# Reading an antibody interface with programmed cell death protein 5

The target is programmed cell death protein 5, an animal protein, and this sequence may cover just one domain of it: MADDELEAIRAKRMAELQQQMGGGEASQHREQQEEMKRRESEMKNQMLSQILDQQARARLNSIALVKPEKAKMVEGMLIQMASKGQLGGKIGDAQLVSMV

The site is a glycine-rich loop and the helices around it. The binder is an antibody Fv, with heavy and light chains each numbered sequentially from their first residue.

The starting design is: VH: QVQLQQSDAELVKPGASVKISCKASGYSSFLYGMHWVKQKPEQGLEWIGYINLNNGITKYNEKFKGKATLTADKSSSTAYMQLNSLTSEDSAVYFCKMTFPEYWGQGTTLTVSS VL: DIVMTQSQKFMSTSLGNRVSVTCKASQNVNGWLAWFQQKPGQSPKTLIYSVSRRNSGVPDRFTGSGSGTDFTLTINNVQSEDLAEYFCQQGKGGILTFGGGTKLEIK

In silico complex, binder last:
């Protein structure tokens, strides 16, 4: 939820910058936006691999195929909880099931 | 392989302060969370607090607020715990531990003796 | 605070036997339950996390079970190197509390 709002705001600001800039600068901005998005995705995946054991990660990936918005919400919640010290340890498959 | 290396044993006088370190190696994480735990001889364990080495967020057991201060140096992957106004009740082995992965430091023995 | 109780302070067994160490929480810990082993003069070593998940390198003769507030560490085929103290730990909300420990003696 909060992550979706932040991404929407970021995308709008980047679009506004592209409108204000010329074609060459807009293309460079687009490349920077794509690289930032790739790095954020890599960081997110690394964090989730630390939080979730292998079976829990696989279950979350399976949920993402059917209910991608639910999976994204759970991922964001796990990362936020971990960064605030609210997770008491690595999460197994059974714990993940109770959160979905 | 993750390793948590704690600083050497300390012998200090009552009223002093001590700073114990815990260096993480063999691990790279954006979620570097470190817990500190006190163990008195032949007794149970007490959670002191938590620090996220990446963002500096801390949490303390209420019993240790004012006694313990947790800090971190992200560039060296080192967590620190300072204990103030030491008394004989602070004599214990202090552990750092992680939960992602599950790993314990070797412990630092603190002896507070007049 | 969530109080973790290990009512068995001492247990004695023989090589090859099965022993169960119990732990009770004062409230639901939502699966944030771990077991660790501490040998005399050594640092703790986590055996089980998430109630029943073995930590890396832990023999499969160690198993964890339970739910809600009641948890058990079972050691099958007890070996001489299992002489240690065993603690449960809960981590709900990222706040750790620990059982008082159970010392296992091997005849």
């Amino acid at each position: 939820m909060a992550d979706d709002e932040l991404e929407a705001i970021r995308a709008k600001r980047m679009a506004e910058l592209q409108q204000q800039m010329g074609g060459g600068e807009a293309s460079q901005h687009r490349e920077q936006q794509e690289e930032m998005k790739r790095r954020e995705s890599e960081m997110k995946n690394q964090m989730l691999s630390q939080i979730l054991d292998q079976q829990a990660r696989a279950r979350l990936n399976s949920i993402a195929l059917v209910k991608p918005e639910k999976a994204k919400m759970v991922e964001g919640m796990l990362i936020q909880m971990a960064s605030k010290g609210q997770l008491g340890g690595k999460i197994g498959d059974a714990q993940l099931v109770s959160m979905v | 392989q993750v390793q948590l290396q704690q600083s050497d044993a300390e012998l200090v006088k009552p009223g002093a302060s001590v700073k114990i370190s815990c260096k993480a190696s063999g691990y790279s994480s954006f979620l570097y969370g470190m817990h500190w735990v006190k163990q008195k001889p032949e007794q149970g364990l007490e959670w002191i607090g938590y620090i996220n080495l990446n963002n500096g967020i801390t949490k303390y057991n209420e019993k240790f607020k004012g006694k313990a201060t947790l800090t971190a140096d992200k560039s060296s992957s080192t967590a620190y715990m300072q204990l103030n106004s030491l008394t004989s009740e602070d004599s214990a082995v202090y552990f750092c531990k992680m939960t992602f992965p599950e790993y314990w430091g070797q412990g630092t023995t603190l002896t507070v003796s007049s | 605070d969530i109080v973790m109780t290990q009512s068995q302070k001492f247990m004695s067994t023989s090589l090859g036997n099965r022993v169960s160490v119990t732990c009770k929480a004062s409230q639901n810990v939502n699966g944030w339950l771990a077991w660790f082993q501490q040998k005399p003069g050594q640092s703790p070593k986590t055996l089980i996390y998430s109630v029943s998940r073995r930590n890396s390198g832990v023999p499969d003769r160690f198993t964890g079970s339970g739910s809600g507030t009641d948890f058990t560490l079972t050691i099958n085929n007890v070996q001489s190197e299992d002489l240690a103290e065993y603690f449960c730990q809960q981590g709900k909300g990222g706040i750790l509390t620990f059982g008082g420990g159970t010392k296992l003696e091997i005849k």

Nothing here comes from a lab, as both the structures and the effect of each change are computed predictions. Each variant is made from, and compared with, the baseline, meaning the best design so far.

## The target loop and the helix beside it

What happens when light Gly94 changes to Asn?

Predicted binding is weaker. Gly94, in CDR-L3, forms a backbone-to-backbone hydrogen bond with target Gln86. Asn keeps it, packs against target Gln86 and Leu87, and bonds to the backbone of target Gly85 and Leu87. However, heavy Phe30 loses target Met43, heavy Leu31 loses target Met47, and heavy Asn52 loses its bond to target Ser83. The local gain may come at the cost of the heavy chain's fit.

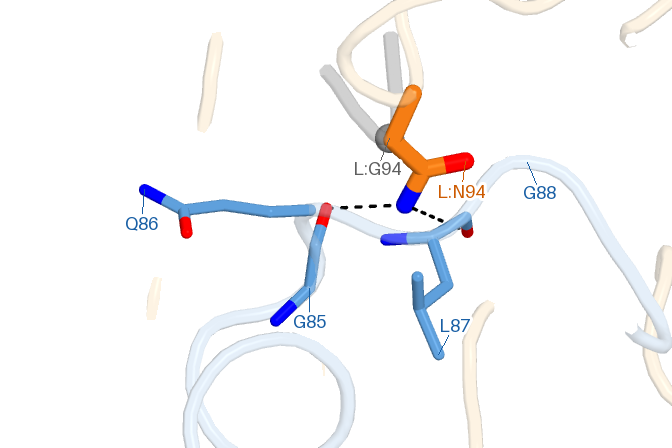
Light Gly94 to Asn is shown near target Gly85, Gln86 and Leu87, with the old side chain gray, the new one orange and target residues blue. The close-ups each come from a single predicted structure, whose polar contacts are dashed; only those that persist from model to model count as bonds in the text.

How does heavy Leu31 to Ile affect the design?

The change is expected to help, and this variant becomes the baseline. Like Leu, Ile at this CDR-H1 position packs against target Met47, Ile51 and Ala82. Its backbone also gains a hydrogen bond to target Gln50, as do the backbones of heavy Phe30 and Phe100. Ile branches closer to the main chain, which may settle the CDR against the helix while preserving the hydrophobic contact.

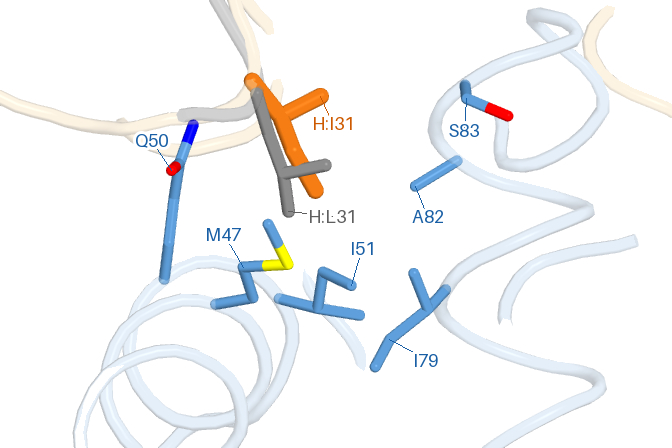
Heavy Leu31 to Ile is shown with target Met47, Gln50, Ile51 and Ala82.

## Around target Asp53

What follows from changing light Tyr49 to Pro?

This variant is expected to be a weaker binder. The framework tyrosine hydrogen-bonds to target Asp53 and lies against both it and target Lys90, whereas Pro makes no lasting contact. Heavy Thr99 also loses its backbone bond to target Lys90. Pro offers neither a hydroxyl for the acid nor an aromatic face for the lysine, and it may distort the strand.

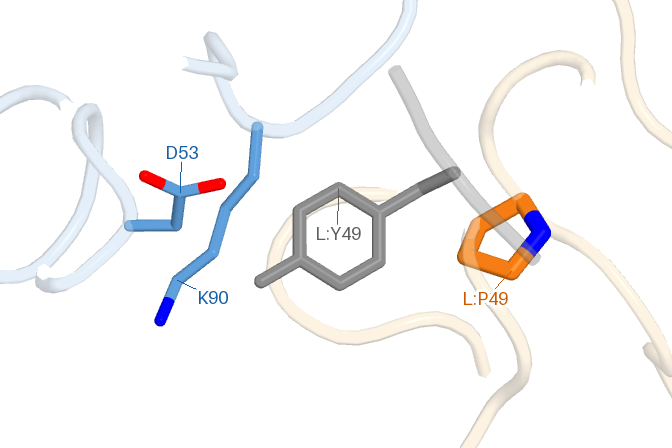
Light Tyr49 to Pro is shown with target Asp53 and Lys90.

What if light Arg53 changes to Ile and light Leu96 to Thr?

Predicted binding is much weaker. Arg53, in CDR-L2, forms a salt bridge with target Asp53 and a hydrogen bond with target Gln55, but uncharged Ile only grazes the aspartate. In CDR-L3, Leu96 rests on target Gly88, a contact the smaller Thr does not hold. The lost charge pair is a plausible cause, though the two changes cannot be separated.

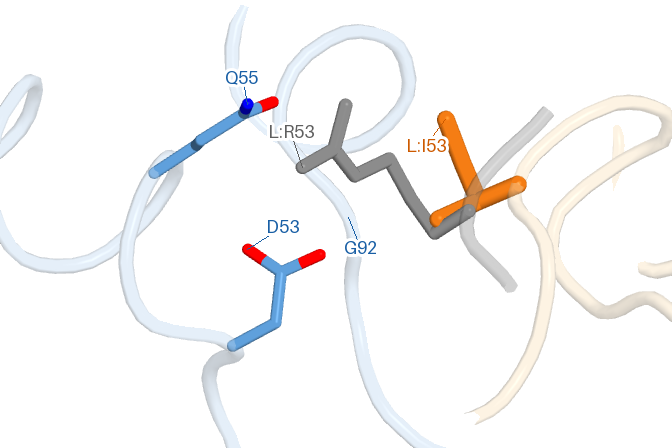
Light Arg53 to Ile is shown with target Asp53 and Gln55.

## Along the target loop

How does the design respond to heavy Lys59 to Tyr?

The change is predicted to be very harmful. In CDR-H2, both Lys and Tyr pack against target Gly85 and bond to its backbone, so the local contacts do not explain the drop. Elsewhere, heavy Tyr50 loses a hydrogen bond to the backbone of target Ala82, and light Gly94 loses its bond to target Gln86. Perhaps a rigid ring displaces the target loop where a flexible lysine can adapt.

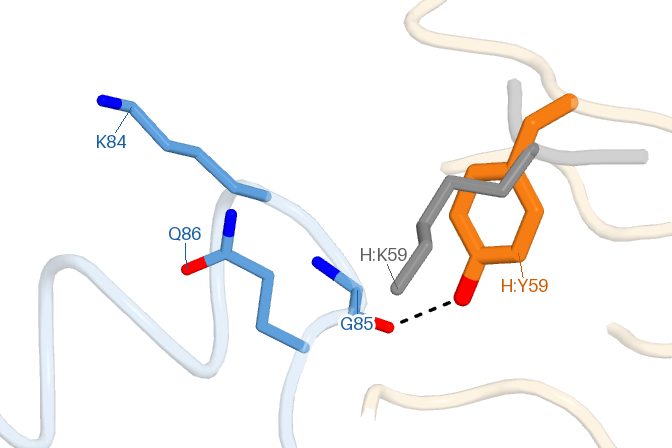
Heavy Lys59 to Tyr is shown with target Lys84, Gly85 and Gln86.

What comes of pairing heavy His35 to Ala with heavy Thr99 to Gly?

The pair is expected to hurt badly. Thr99, in CDR-H3, packs against target Gly88 and Gly89 and bonds backbone to backbone with target Lys90, while Gly merely brushes them. His35 has only a faint contact with target Leu87, and Ala has no steady one. Heavy Phe30 also loses target Met43 and Met47. Trimming both side chains may leave a hollow and loosen CDR-H3, with either change possibly responsible.

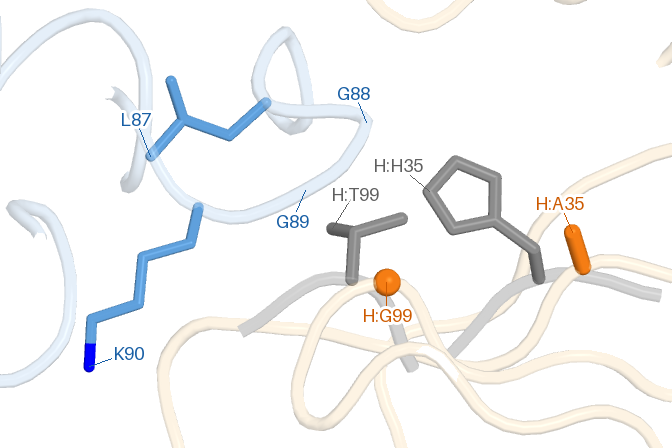
Heavy Thr99 to Gly and His35 to Ala are shown with target Leu87, Gly88, Gly89 and Lys90.

## The helix end at target Ser83

What is the effect of heavy Asn52 to Gln with heavy Ile57 to Val?

Predicted binding is about the same, so the baseline stays. In CDR-H2, Asn52 hydrogen-bonds to the backbone of target Ser83, while the longer Gln simply packs against that residue. Val57 leans on target Lys84 as Ile does. The Asn52 bond appears dispensable.

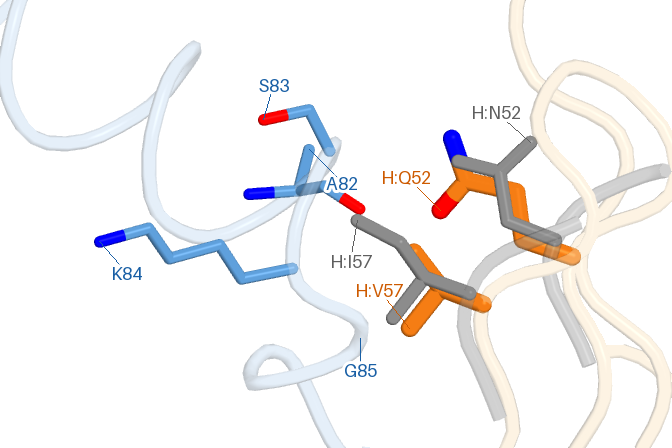
Heavy Asn52 to Gln and Ile57 to Val are shown with target Ser83 and Lys84.

And heavy Tyr27 to His with heavy Asn52 to Thr?

The combination is predicted to be harmless, though it brings no gain and is not kept. His27, in CDR-H1, drops the tyrosine's hydrogen bond to target Gln50, and Thr52 trades the Ser83 bond for a glancing contact. Meanwhile, heavy Tyr50 gains packing and a hydrogen bond at target Lys84, and heavy Thr99 bonds to the backbone of target Leu87. Gains and losses may cancel.

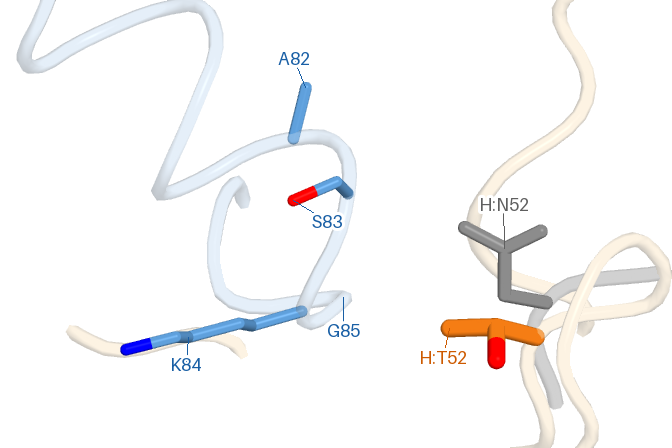
Heavy Asn52 to Thr is shown with target Ser83, Lys84 and Gly85.

How do heavy Ser29 to Lys and heavy Asn52 to Val fare together?

This variant is expected to be a stronger binder, and both changes join Ile31 in the baseline. Ser29 hydrogen-bonds to target Gln50, whereas the longer Lys reaches target Gln46 instead. Val52 gives up the Ser83 bond and only skims the target. Heavy Tyr32 now packs against target Ala82 and Ser83, and heavy Tyr50 bonds to the backbone of target Lys84, although heavy Ile31 loses its contacts with target Met47, Gln50 and Ile51. The benefit may lie in this rearrangement, but neither change can be credited alone.

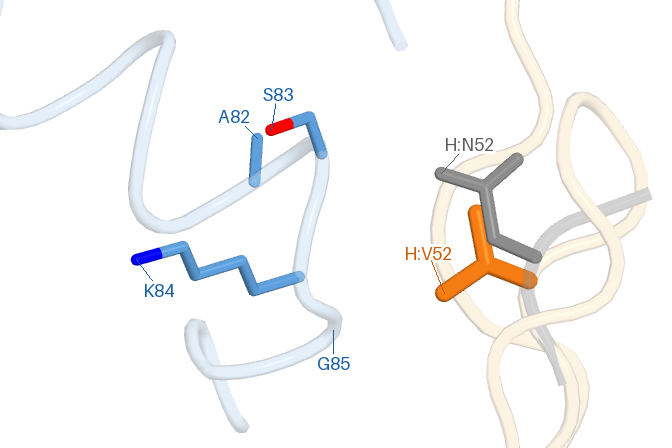
Heavy Asn52 to Val is shown with target Ala82, Ser83, Lys84 and Gly85.

## CDR-L3 and the heavy-chain loops

What do light Gly93 to Asn and light Ile95 to Arg do?

Predicted binding hardly moves, and neither change is kept. Position 93 stays at the fringe of target Gln86, and position 95 has no stable target contact as Ile or Arg. The new polar groups seem to find no partner.

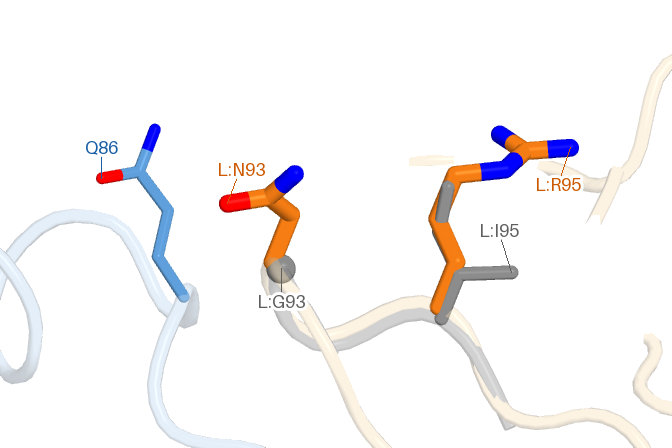
Light Gly93 to Asn and Ile95 to Arg are shown with target Gln86.

What happens when heavy Phe30 changes to Ile?

The change is predicted to be harmless, and the baseline stands. Phe packs against target Met43, Gln46 and Met47. Ile loses that packing but keeps the backbone hydrogen bond to target Gln50, and heavy Lys29 gains contact with the same glutamine. Although aromatic rings often suit methionines, this ring appears optional.

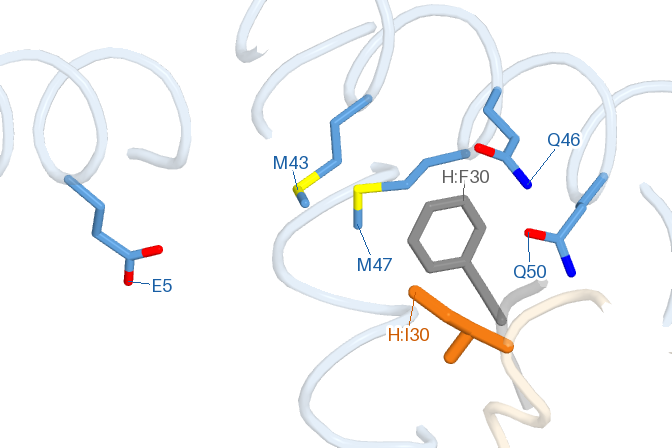
Heavy Phe30 to Ile is shown with target Met43, Gln46, Met47 and Gln50.

How about heavy Asn54 to Ser with light Gly93 to Asn?

The pair is expected neither to help nor to hurt, and is not carried forward. Heavy position 54, in CDR-H2, makes no steady contact in either form, and light position 93 still just grazes target Gly85 and Gln86. Both appear too peripheral for these changes to matter.

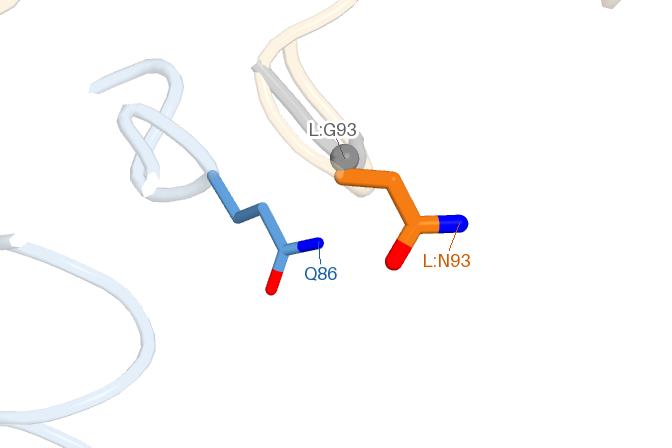
Light Gly93 to Asn is shown with target Gln86.

What if heavy Asn54 to Ser comes with heavy Thr99 to Tyr?

Predicted binding is essentially unchanged, as is the baseline. Ser54 again stays clear of the target. Tyr99 keeps the packing on target Gly88 and Gly89 and bonds to the backbone of Gly88, replacing the threonine's bonds to target Leu87 and Lys90. Given the earlier Gly99 variant, covering these glycines may matter more than the exact side chain used.

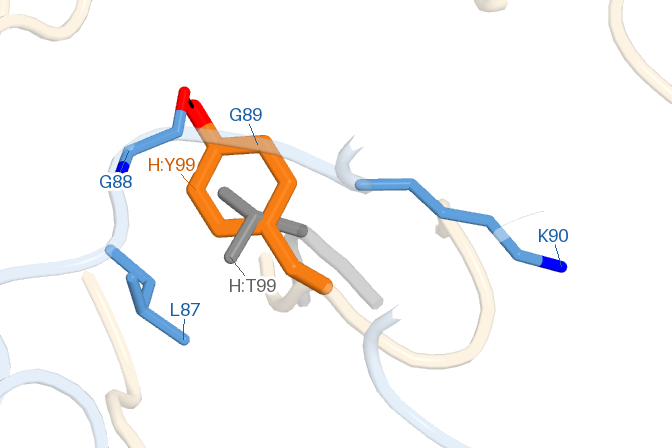
Heavy Thr99 to Tyr is shown with target Leu87, Gly88, Gly89 and Lys90.

## CDR-L1 and the loop's flanks

What results from heavy Tyr32 to His with light Trp32 to Ser?

These changes are expected to hurt. Heavy His32 loses the tyrosine's packing on target Ala82 and Ser83. Light Trp32, in CDR-L1, spreads across target Leu87, Gly88, Gly89, Ile91 and Gln95, little of which Ser can reach. Glycines leave the backbone open to a flat ring, so the tryptophan is a likely loss, but the tyrosine may contribute too.

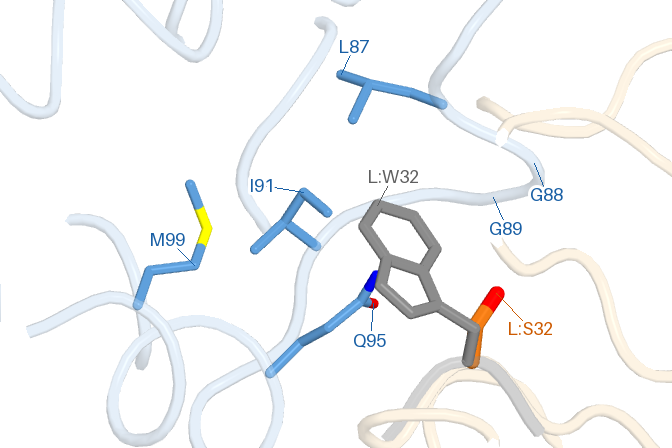
Light Trp32 to Ser is shown with target Leu87, Gly88, Gly89, Ile91 and Gln95.

How does light Asn30 to His affect the design?

It is predicted to be harmless, without displacing the baseline. Both residues make only marginal contact with target Ala94, Gln95 and Ser98, so one polar side chain seems as good as the other at this edge.

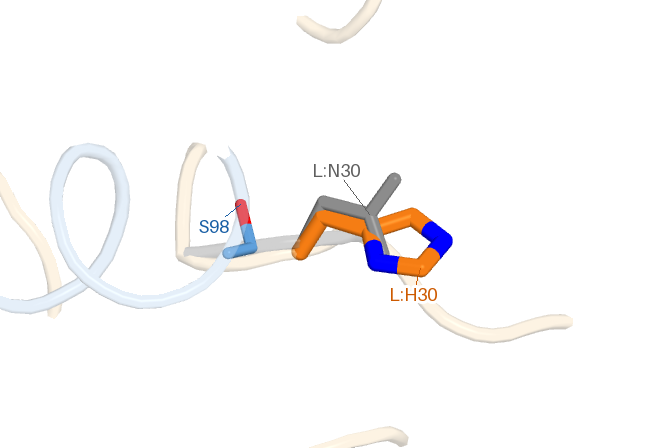
Light Asn30 to His is shown with target Ser98.

What follows from heavy Val52 to Arg with light Gly94 to Ser?

This variant is expected to be a far weaker binder. In the baseline, Val52 sits lightly beside target Ser83, Lys84 and Gly85, and Gly94 bonds to the backbone of target Gln86. The variant has no reliably predicted binding position, so its contacts cannot be read. Arg might crowd or repel target Lys84, or Ser might disturb CDR-L3, where Asn is also unfavorable.

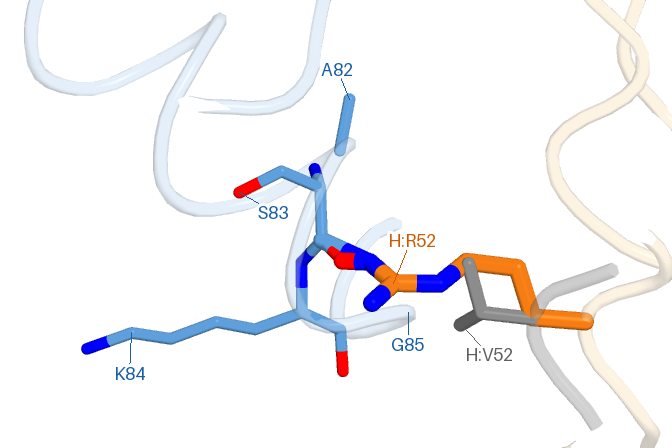
Heavy Val52 to Arg is shown with target Ser83, Lys84 and Gly85.

## What the target wants

The best design carries heavy Ser29 to Lys, Leu31 to Ile and Asn52 to Val. Its predicted binding is much stronger than the starting design's, with moderate confidence in the modelled interface.

Its sequence is: VH: QVQLQQSDAELVKPGASVKISCKASGYSKFIYGMHWVKQKPEQGLEWIGYIVLNNGITKYNEKFKGKATLTADKSSSTAYMQLNSLTSEDSAVYFCKMTFPEYWGQGTTLTVSS VL: DIVMTQSQKFMSTSLGNRVSVTCKASQNVNGWLAWFQQKPGQSPKTLIYSVSRRNSGVPDRFTGSGSGTDFTLTINNVQSEDLAEYFCQQGKGGILTFGGGTKLEIK

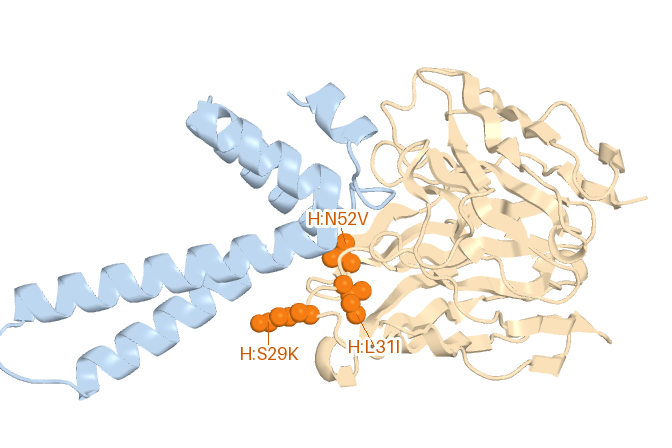
The final complex has the target in pale blue, the binder in pale orange and the side chains that differ from the start as orange spheres.

The predictions favor a binder that covers the target loop from Gly85 to Ile91 and hydrogen-bonds to its backbone. That points to a broad aromatic at light 32, hydrophobic residues at light 96 and heavy 100, Thr or Tyr at heavy 99, and Gly at light 94. Target Asp53 appears to want the hydroxyl of light Tyr49 and the positive charge of light Arg53. Evidence for light 32, 53 and 96 and heavy 99 comes from paired changes, and heavy 100 is untested.

Along the helix bearing target Gln50, the predictions favor Ile at heavy 31 and hydrogen bonds from the CDR-H1 backbone. Lys at heavy 29 is favored together with a compact Val at heavy 52, with heavy Tyr32 and Tyr50 lying against the target from Ala82 to Gly85. Heavy 30 and 54 and light 30, 93 and 95 tolerate the changes tried.

The predictions argue against Pro at light 49, Tyr in place of heavy Lys59, replacing light Gly94, and shrinking the side chains that cover the target loop. Arg at heavy 52 is also suspect. Extra contacts at one position are not expected to help if they loosen the fit elsewhere.